# Nanobody swaps against a Vibrio tetratricopeptide repeat protein

The starting design is a 124-residue nanobody set against the helices and loops of a Vibrio tetratricopeptide repeat protein, whose sequence here may be a single domain. All structures are computed, and each change in binding is a prediction rather than a measurement.

Target: MDNVEFHLAKAVIHYLSEEYADAESIFEKLSSDGNLEGRYHLASMHILSLTSKSSVRKGIELYQSAAESGHVNSQVELGNIYYEDIYRRPNLKKAKHWFARSPHIMINI

Starting nanobody: QVQLVESGGGLVQAGDSLRLACAASGITFSKYLMGWFRQAPGKEREYIARISPKGGITYYADSVKGRYTISRDNAKNTAYLQMNSLKPEDTANYYCAAISVDYGAINVGRYDYWGQGTQVTVSS

The predicted pose of the binder on its target:
Amino acid sequence: MDNVEFHLAKAVIHYLSEEYADAESIFEKLSSDGNLEGRYHLASMHILSLTSKSSVRKGIELYQSAAESGHVNSQVELGNIYYEDIYRRPNLKKAKHWFARSPHIMINI
Amino acid sequence: QVQLVESGGGLVQAGDSLRLACAASGITFSKYLMGWFRQAPGKEREYIARISPKGGITYYADSVKGRYTISRDNAKNTAYLQMNSLKPEDTANYYCAAISVDYGAINVGRYDYWGQGTQVTVSS
């Protein structure tokens, strides 16, 4: 209880303080340990280019991994990424696939 | 109200340089990641560059890497795109866009604000 929840809270505090390298380090550890919430946040930091380690490709790979494991917010974000042509060529088939697997999110697209 | 206003476009010759600017108002600029996009008539919009809120991290599409440089001046609430060695295929309407990084990563696949665009035309 205290290990994962504590480390997530600590990473968020670093993030909100714009201490992005420290936040990234904690999210990396959580992700490598299989924590999907940590992986989701790490993927988001990669997409947003918040550290020198950031890579759009790595962010998509991390979202993909978490989404395949059932992480709902990762499924939504991966759908958003494939729907928009912001980071790569749009893929509406993949966007619809991931949006449809997000039962808590209404699709208006 | 939020506005992003691009400027610096125009008609130039192949091999020329241009510097685009994106002036932002109505946001806390230093909390926004800034991106540049382009769209030629009849083509899909292309993501070409982005810069982190503090300016330390950049990304470039392969089509412009080595020729374009993105930068920002947070004191002036302005992002820039230096475009060198321009080619006719760089002809497009160029847009800047902004996405908040205040907290979390919800909706990172969608930029919050978009400019109206500035036309760049490169003749041979």

Numbering is sequential along each chain, not by an antibody scheme. The binder's CDR3 reaches from target Val12 and Tyr15, across Leu48, to Glu77 and Glu84. CDR1 also meets target Leu48, CDR2 lies along the target's Ser49–Ser52 loop, and framework residues Phe37 and Tyr47 cover target Ile86. Every swap is in the binder and is judged against the working design, the best so far.

## Trial 1: Leu33 to Arg, Ile57 to Val

This pair is computed to be unfavorable. Leu33 rests on target Leu48, and Ile57 on target Ser49, Thr51 and Ser52. Adding charge at one contact while shortening the other may weaken the packing, but the variant has no reliable pose to inspect.

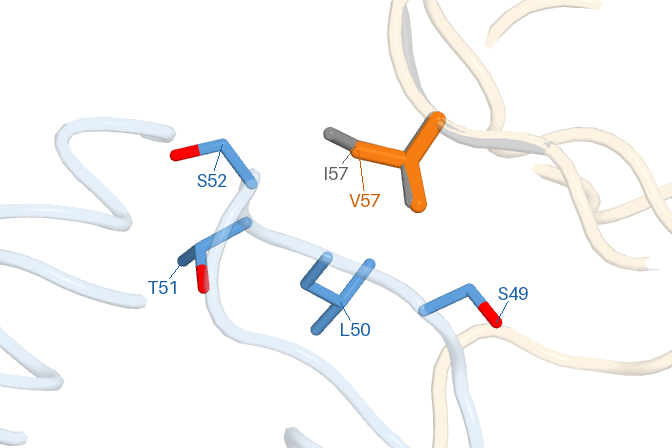
Ile57 to Val, overlaid on the earlier pose by target Ser49 to Ser52, with the old side chain gray, the new orange and the target blue. Throughout, dashed lines are the polar contacts of just the one model drawn; the discussion ignores those that don't recur across predictions.

## Trial 2: Tyr103 to Phe, Tyr111 to Ile

The two swaps bring a predicted gain and enter the working design. Phe103 keeps target Val12 and Tyr15 and exchanges Leu16 for Phe27 and His41. Losing the hydroxyl may let the ring settle into this largely nonpolar patch. Ile111 covers target Ile86 as tyrosine did. Neither swap earns the credit alone.

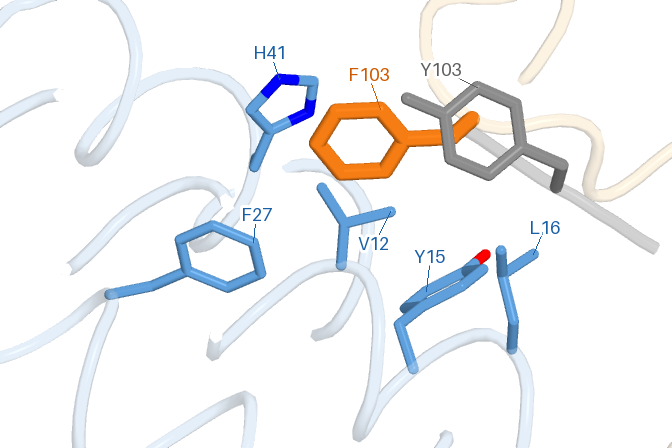
Tyr103 to Phe among target Val12, Tyr15, Leu16, Phe27 and His41.

## Trial 3: Leu33 to Arg, Gly109 to Ser

Predicted affinity is far lower with this pair. Beforehand, Leu33 touches target Leu48, and the Gly109 backbone hydrogen-bonds to target Glu77. The variant cannot be placed with confidence, leaving the responsibility of each swap open.

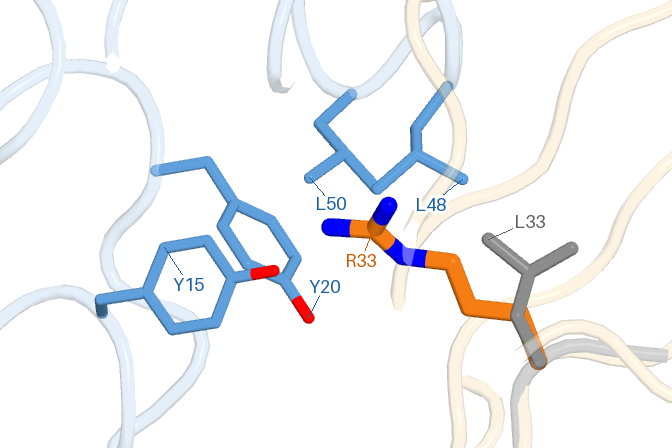
Leu33 to Arg, overlaid on the earlier pose by target Tyr15, Tyr20, Leu48 and Leu50.

## Trial 4: Leu33 to Arg

Alone, this swap produces a large predicted loss, again without a dependable pose. In the present surroundings, a long charged chain apparently cannot replace leucine against target Leu48. That could account for trial 3 without implicating Ser109.

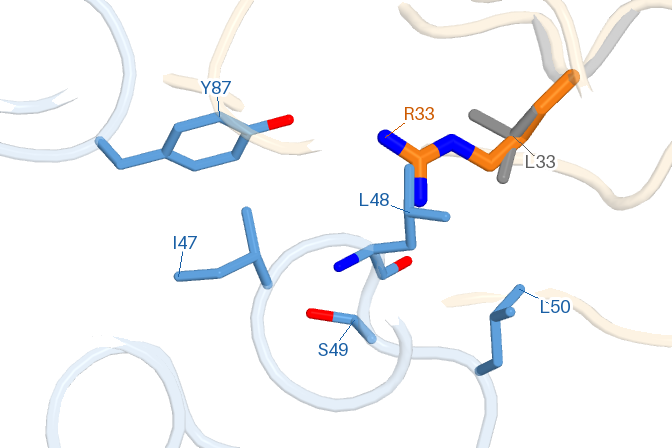
Leu33 to Arg, overlaid on the earlier pose by target Ile47 to Leu50 and Tyr87.

## Trial 5: Ser52 to Gly, Ile99 to Val

These swaps are predicted to be advantageous and are carried forward. Binder position 52 gives up a hydrogen bond to target Glu18, while Val99, like isoleucine, only grazes target Leu48. Binder Pro53 now packs against target Leu50, and Ile57 against target Ser49 and Ser52. Smaller side chains may let CDR2 sit closer.

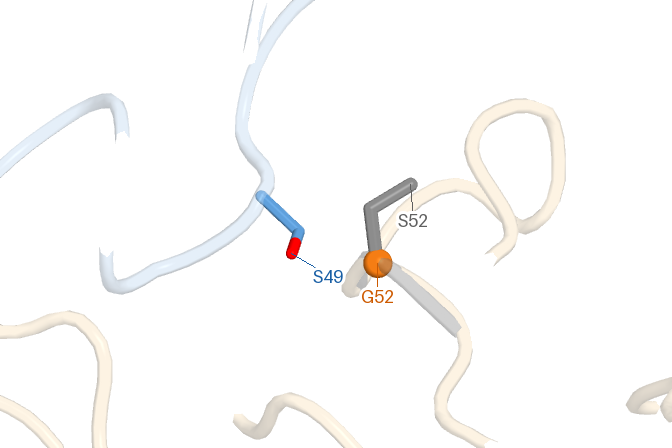
Ser52 to Gly near target Ser49, with the old binder overlaid on the new pose.

## Trial 6: Arg50 to Tyr, Lys54 to Val

The pair is computed to be strongly unfavorable. Arg50 hydrogen-bonds to target Ser49, and Lys54 to the backbone of target Glu18. Removing both long, positive side chains plausibly costs those bonds, though no trustworthy pose confirms it.

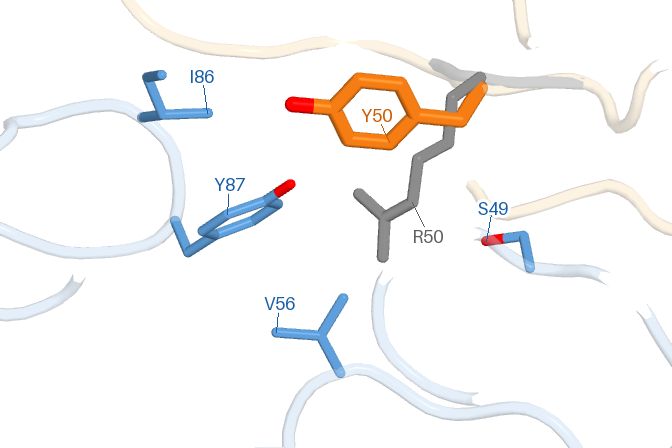
Arg50 to Tyr, overlaid on the earlier pose by target Ser49, Val56, Ile86 and Tyr87.

## Trial 7: Ile106 to Val, Val108 to Ile

Both swaps together are predicted to be tolerated, with no clear change, and are not kept. Binder position 106 only brushes target Glu77 either way. Ile108 preserves valine's backbone bond to Glu77 and its packing on target Ser44, Ile47 and Leu48, as suits a similar branched side chain.

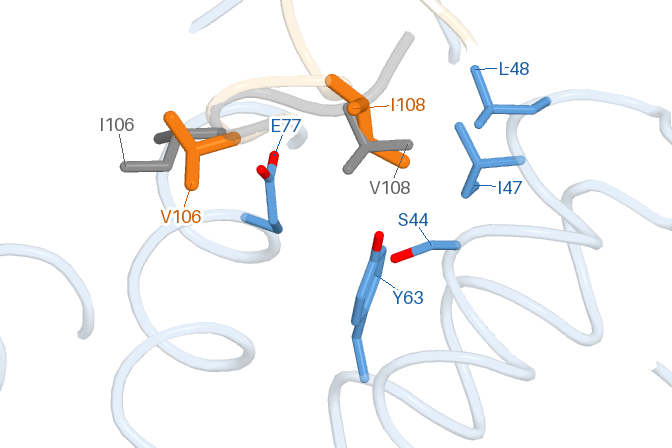
Val108 to Ile and Ile106 to Val with target Ser44, Ile47, Leu48, Tyr63 and Glu77.

## Trial 8: Gly109 to Ser

Predicted affinity is higher, and Ser109 joins the working design. In the preceding pose, glycine's backbone bonds to target Tyr87. Serine instead engages target Glu77 through both backbone and side chain, and packs against target Ile81. A small hydroxyl donor beside the carboxylate is the likely benefit of this isolated swap.

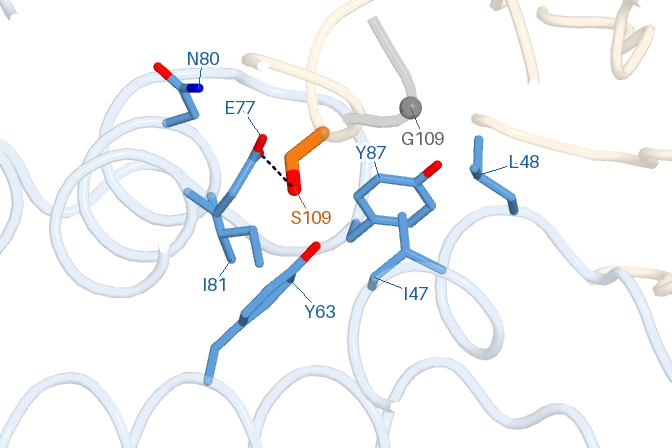
Gly109 to Ser near target Glu77, Asn80, Ile81 and Tyr87.

## Trial 9: Asn107 to Leu, Ser109 to Gly

A large predicted loss follows these swaps. Leu107 keeps the backbone bond to target Glu77 but cannot reproduce asparagine's hydrogen bond to target Asn80. Gly109 surrenders serine's hold on target Glu77 and Ile81. This stretch appears to depend on polar side chains.

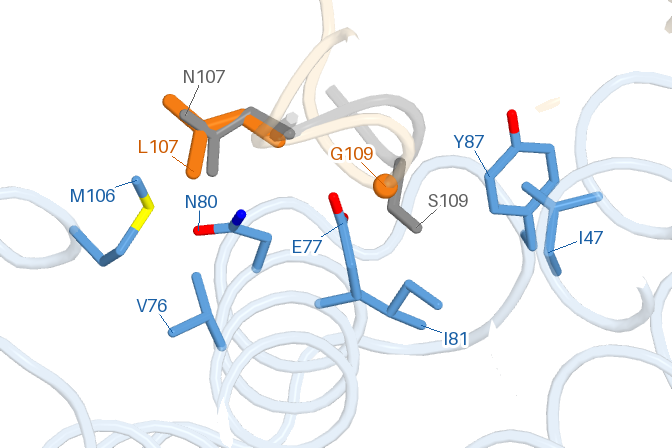
Ser109 to Gly and Asn107 to Leu near target Glu77, Asn80 and Ile81.

## Trial 10: Val101 to Ser, Phe103 to Leu

This combination is predicted to be severely damaging. Ser101 retains the backbone bond to target Tyr15 but loses valine's packing on target Leu48 and Leu50. Leu103 still reaches target Val12, Tyr15 and His41. The lost leucine contacts are the visible cost, though removing the ring may also matter.

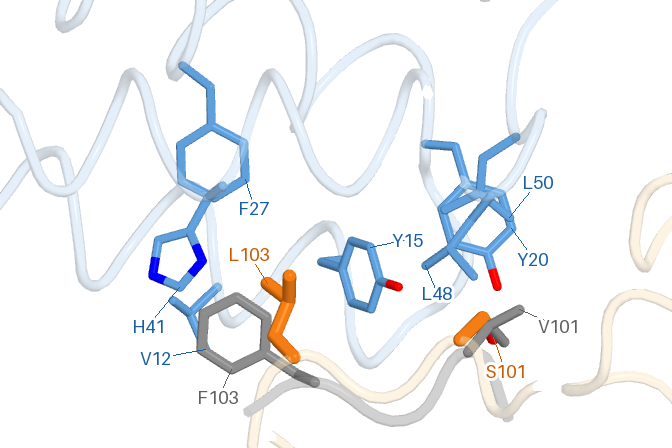
Phe103 to Leu and Val101 to Ser with target Val12, Tyr15, His41, Leu48 and Leu50.

## Trial 11: Asn107 to Tyr, Val108 to His

Predicted affinity is lower with these two swaps. Tyr107 exchanges hydrogen bonds to target Glu77 and Asn80 for packing on target Val76 and Ile105, probably a poor trade. His108 keeps valine's contacts, although it puts a polar ring against target Leu48.

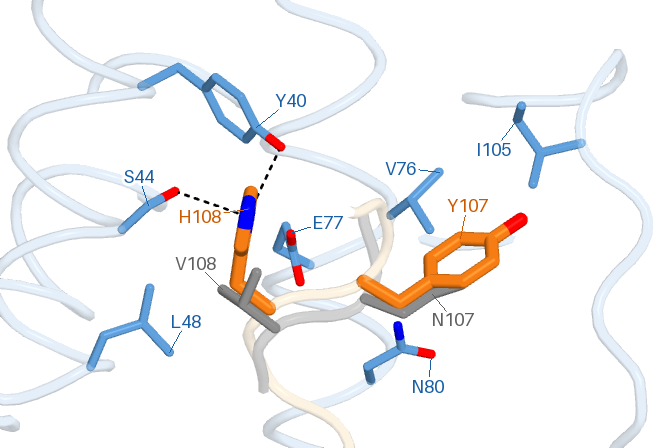
Val108 to His and Asn107 to Tyr with target Ser44, Leu48, Val76, Glu77, Asn80 and Ile105.

## Trial 12: Val99 to Phe, Phe103 to Leu

The result is a steep predicted loss, with no credible pose. A ring replacing Val99 may crowd target Leu48, while leucine may fill Phe103's site by target Val12, Tyr15 and His41 less well. As in trial 10, the effect of Leu103 is not isolated.

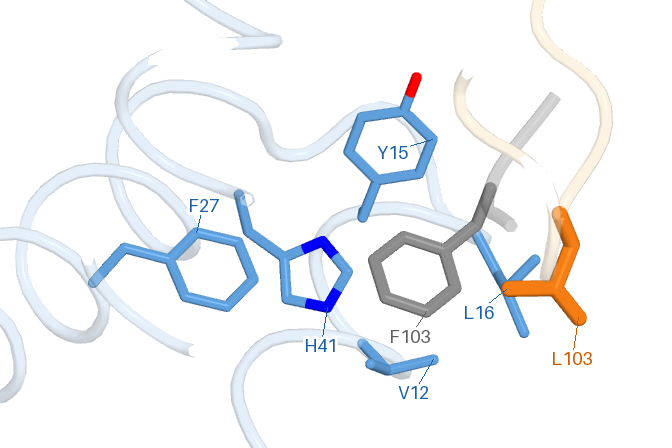
Phe103 to Leu among target Val12, Tyr15, Leu16, Phe27 and His41.

## Trial 13: Gly52 to Asn, Ser109 to Asn

These swaps are computed to be highly unfavorable. Asn109 packs against target Ile81, Ile86 and Tyr87 but loses serine's bonds to target Glu77, suggesting that size and geometry matter as well as polarity. Asn52 makes only glancing contact with target Ser49 and Leu50.

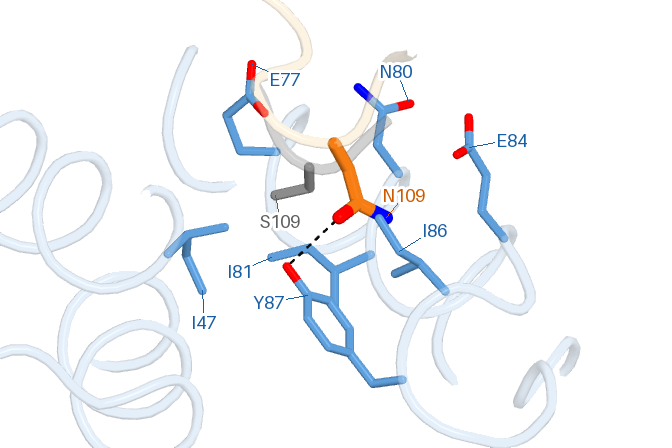
Ser109 to Asn near target Glu77, Ile81, Ile86 and Tyr87.

## Trial 14: Leu33 to Arg, Gly56 to Asp

The pair is computed to be favorable and becomes part of the working design. Arg33 keeps leucine's contact with target Leu48 and adds hydrogen bonds to target Tyr87 and the backbone of target Ile47. Binder position 56 has no lasting target contact before or after.

Arginine here was predicted to be damaging in trial 4. Since then the binder has acquired Gly52, Val99, Ser109 and now Asp56. Any of them might help arginine fit, and the trials do not show which.

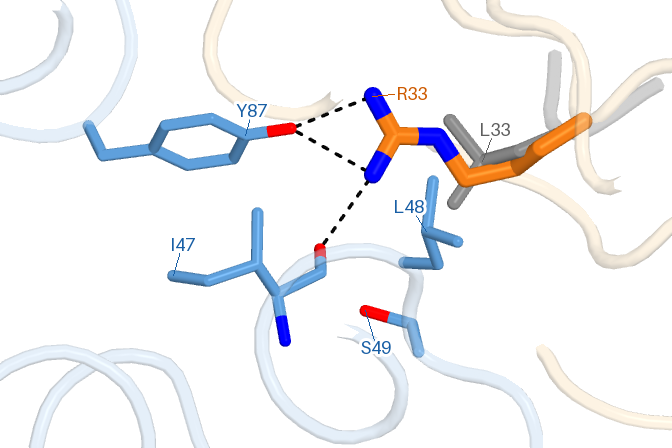
Leu33 to Arg beside target Ile47, Leu48, Ser49 and Tyr87.

## Trial 15: Phe103 to Pro, Asn107 to Phe

Predicted affinity is much lower for this variant. Pro103 touches target Tyr15 and Leu16 but no longer reaches Val12, Phe27 or His41. Phe107 trades bonds to target Glu77 and Asn80 for packing on target Asn73, Val76 and Glu77. Either change could explain the decline.

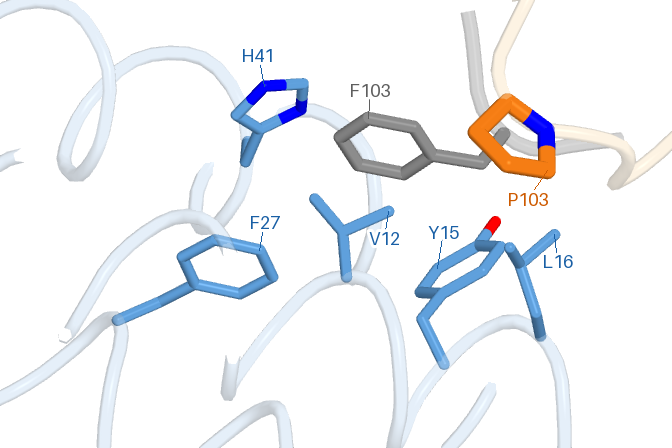
Phe103 to Pro among target Val12, Tyr15, Leu16, Phe27 and His41.

## Trial 16: Val108 to Ile

This swap is predicted to be roughly neutral, so valine stays. Isoleucine adds contact with target Ile47 while keeping Ser44, Leu48 and the backbone bond to Glu77. There seems to be room for another carbon, but little reward.

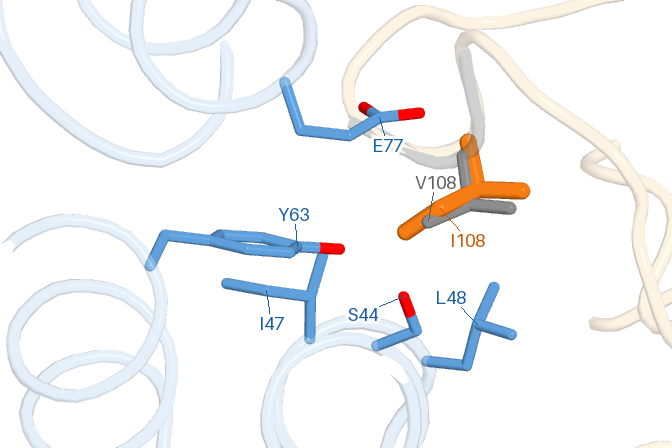
Val108 to Ile with target Ser44, Ile47, Leu48, Tyr63 and Glu77.

## Trial 17: Pro53 to Ala, Ile111 to Arg

Together these swaps give a heavy predicted loss. Pro53 lies against target Tyr20 and Leu50, and Ile111 against target Ile86. Shrinking one side chain and charging the other may spoil both nonpolar contacts, but the pose is too uncertain to tell.

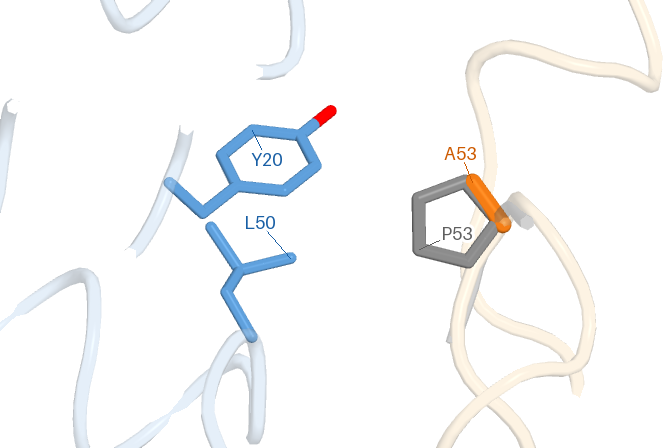
Pro53 to Ala, overlaid on the earlier pose by target Tyr20 and Leu50.

## Trial 18: Val101 to Pro

The swap is predicted to be very damaging, and no convincing pose emerges. Val101 packs on target Leu48 and Leu50 while its backbone bonds to target Tyr15. Proline lacks an amide hydrogen and restricts the backbone, so it may disrupt both roles.

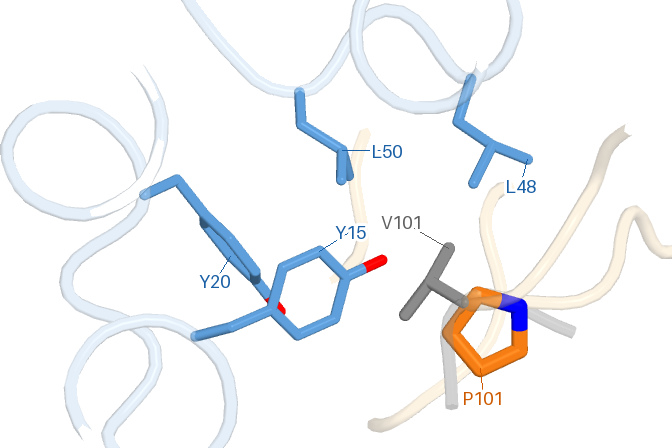
Val101 to Pro, overlaid on the earlier pose by target Tyr15, Tyr20, Leu48 and Leu50.

## What the target wants from a binder

The best design comes from trial 14 and carries Arg33, Gly52, Asp56, Val99, Phe103, Ser109 and Ile111. Its interface is confidently modelled, and its predicted affinity is far higher than the start's.

Final nanobody: QVQLVESGGGLVQAGDSLRLACAASGITFSKYRMGWFRQAPGKEREYIARIGPKGDITYYADSVKGRYTISRDNAKNTAYLQMNSLKPEDTANYYCAAVSVDFGAINVSRIDYWGQGTQVTVSS

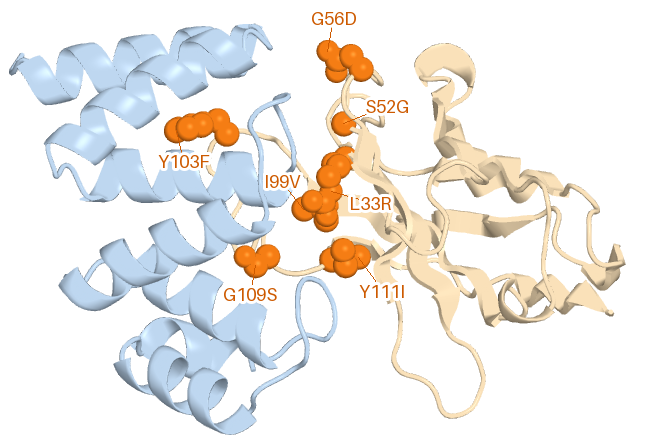
The final complex, target pale blue and binder pale orange, with side chains that differ from the start as orange spheres.

The predictions favor compact nonpolar side chains around target Leu48 and Leu50: binder Val99, Val101, Pro53, and Val or Ile at 108. They favor binder Phe103 in the patch of target Val12, Tyr15, Phe27 and His41, and hydrophobic cover for target Ile86 from Phe37, Tyr47 and Ile111.

Target Glu77 and Asn80 appear to want small hydrogen-bonding partners, binder Ser109 and Asn107. Binder Arg50, Lys54 and Arg110 supply polar links to target Ser49, Glu18 and Glu84, respectively. Arg33 is favored only in the later setting, with Asp56 and the earlier accepted swaps.

The predictions argue against proline at binder position 101 and against reverting Ser109. On the weaker evidence of paired swaps, they also discourage serine at 101, bulk at 99, losing the aromatic ring at 103, larger residues at 107 or 109, and charge at 111.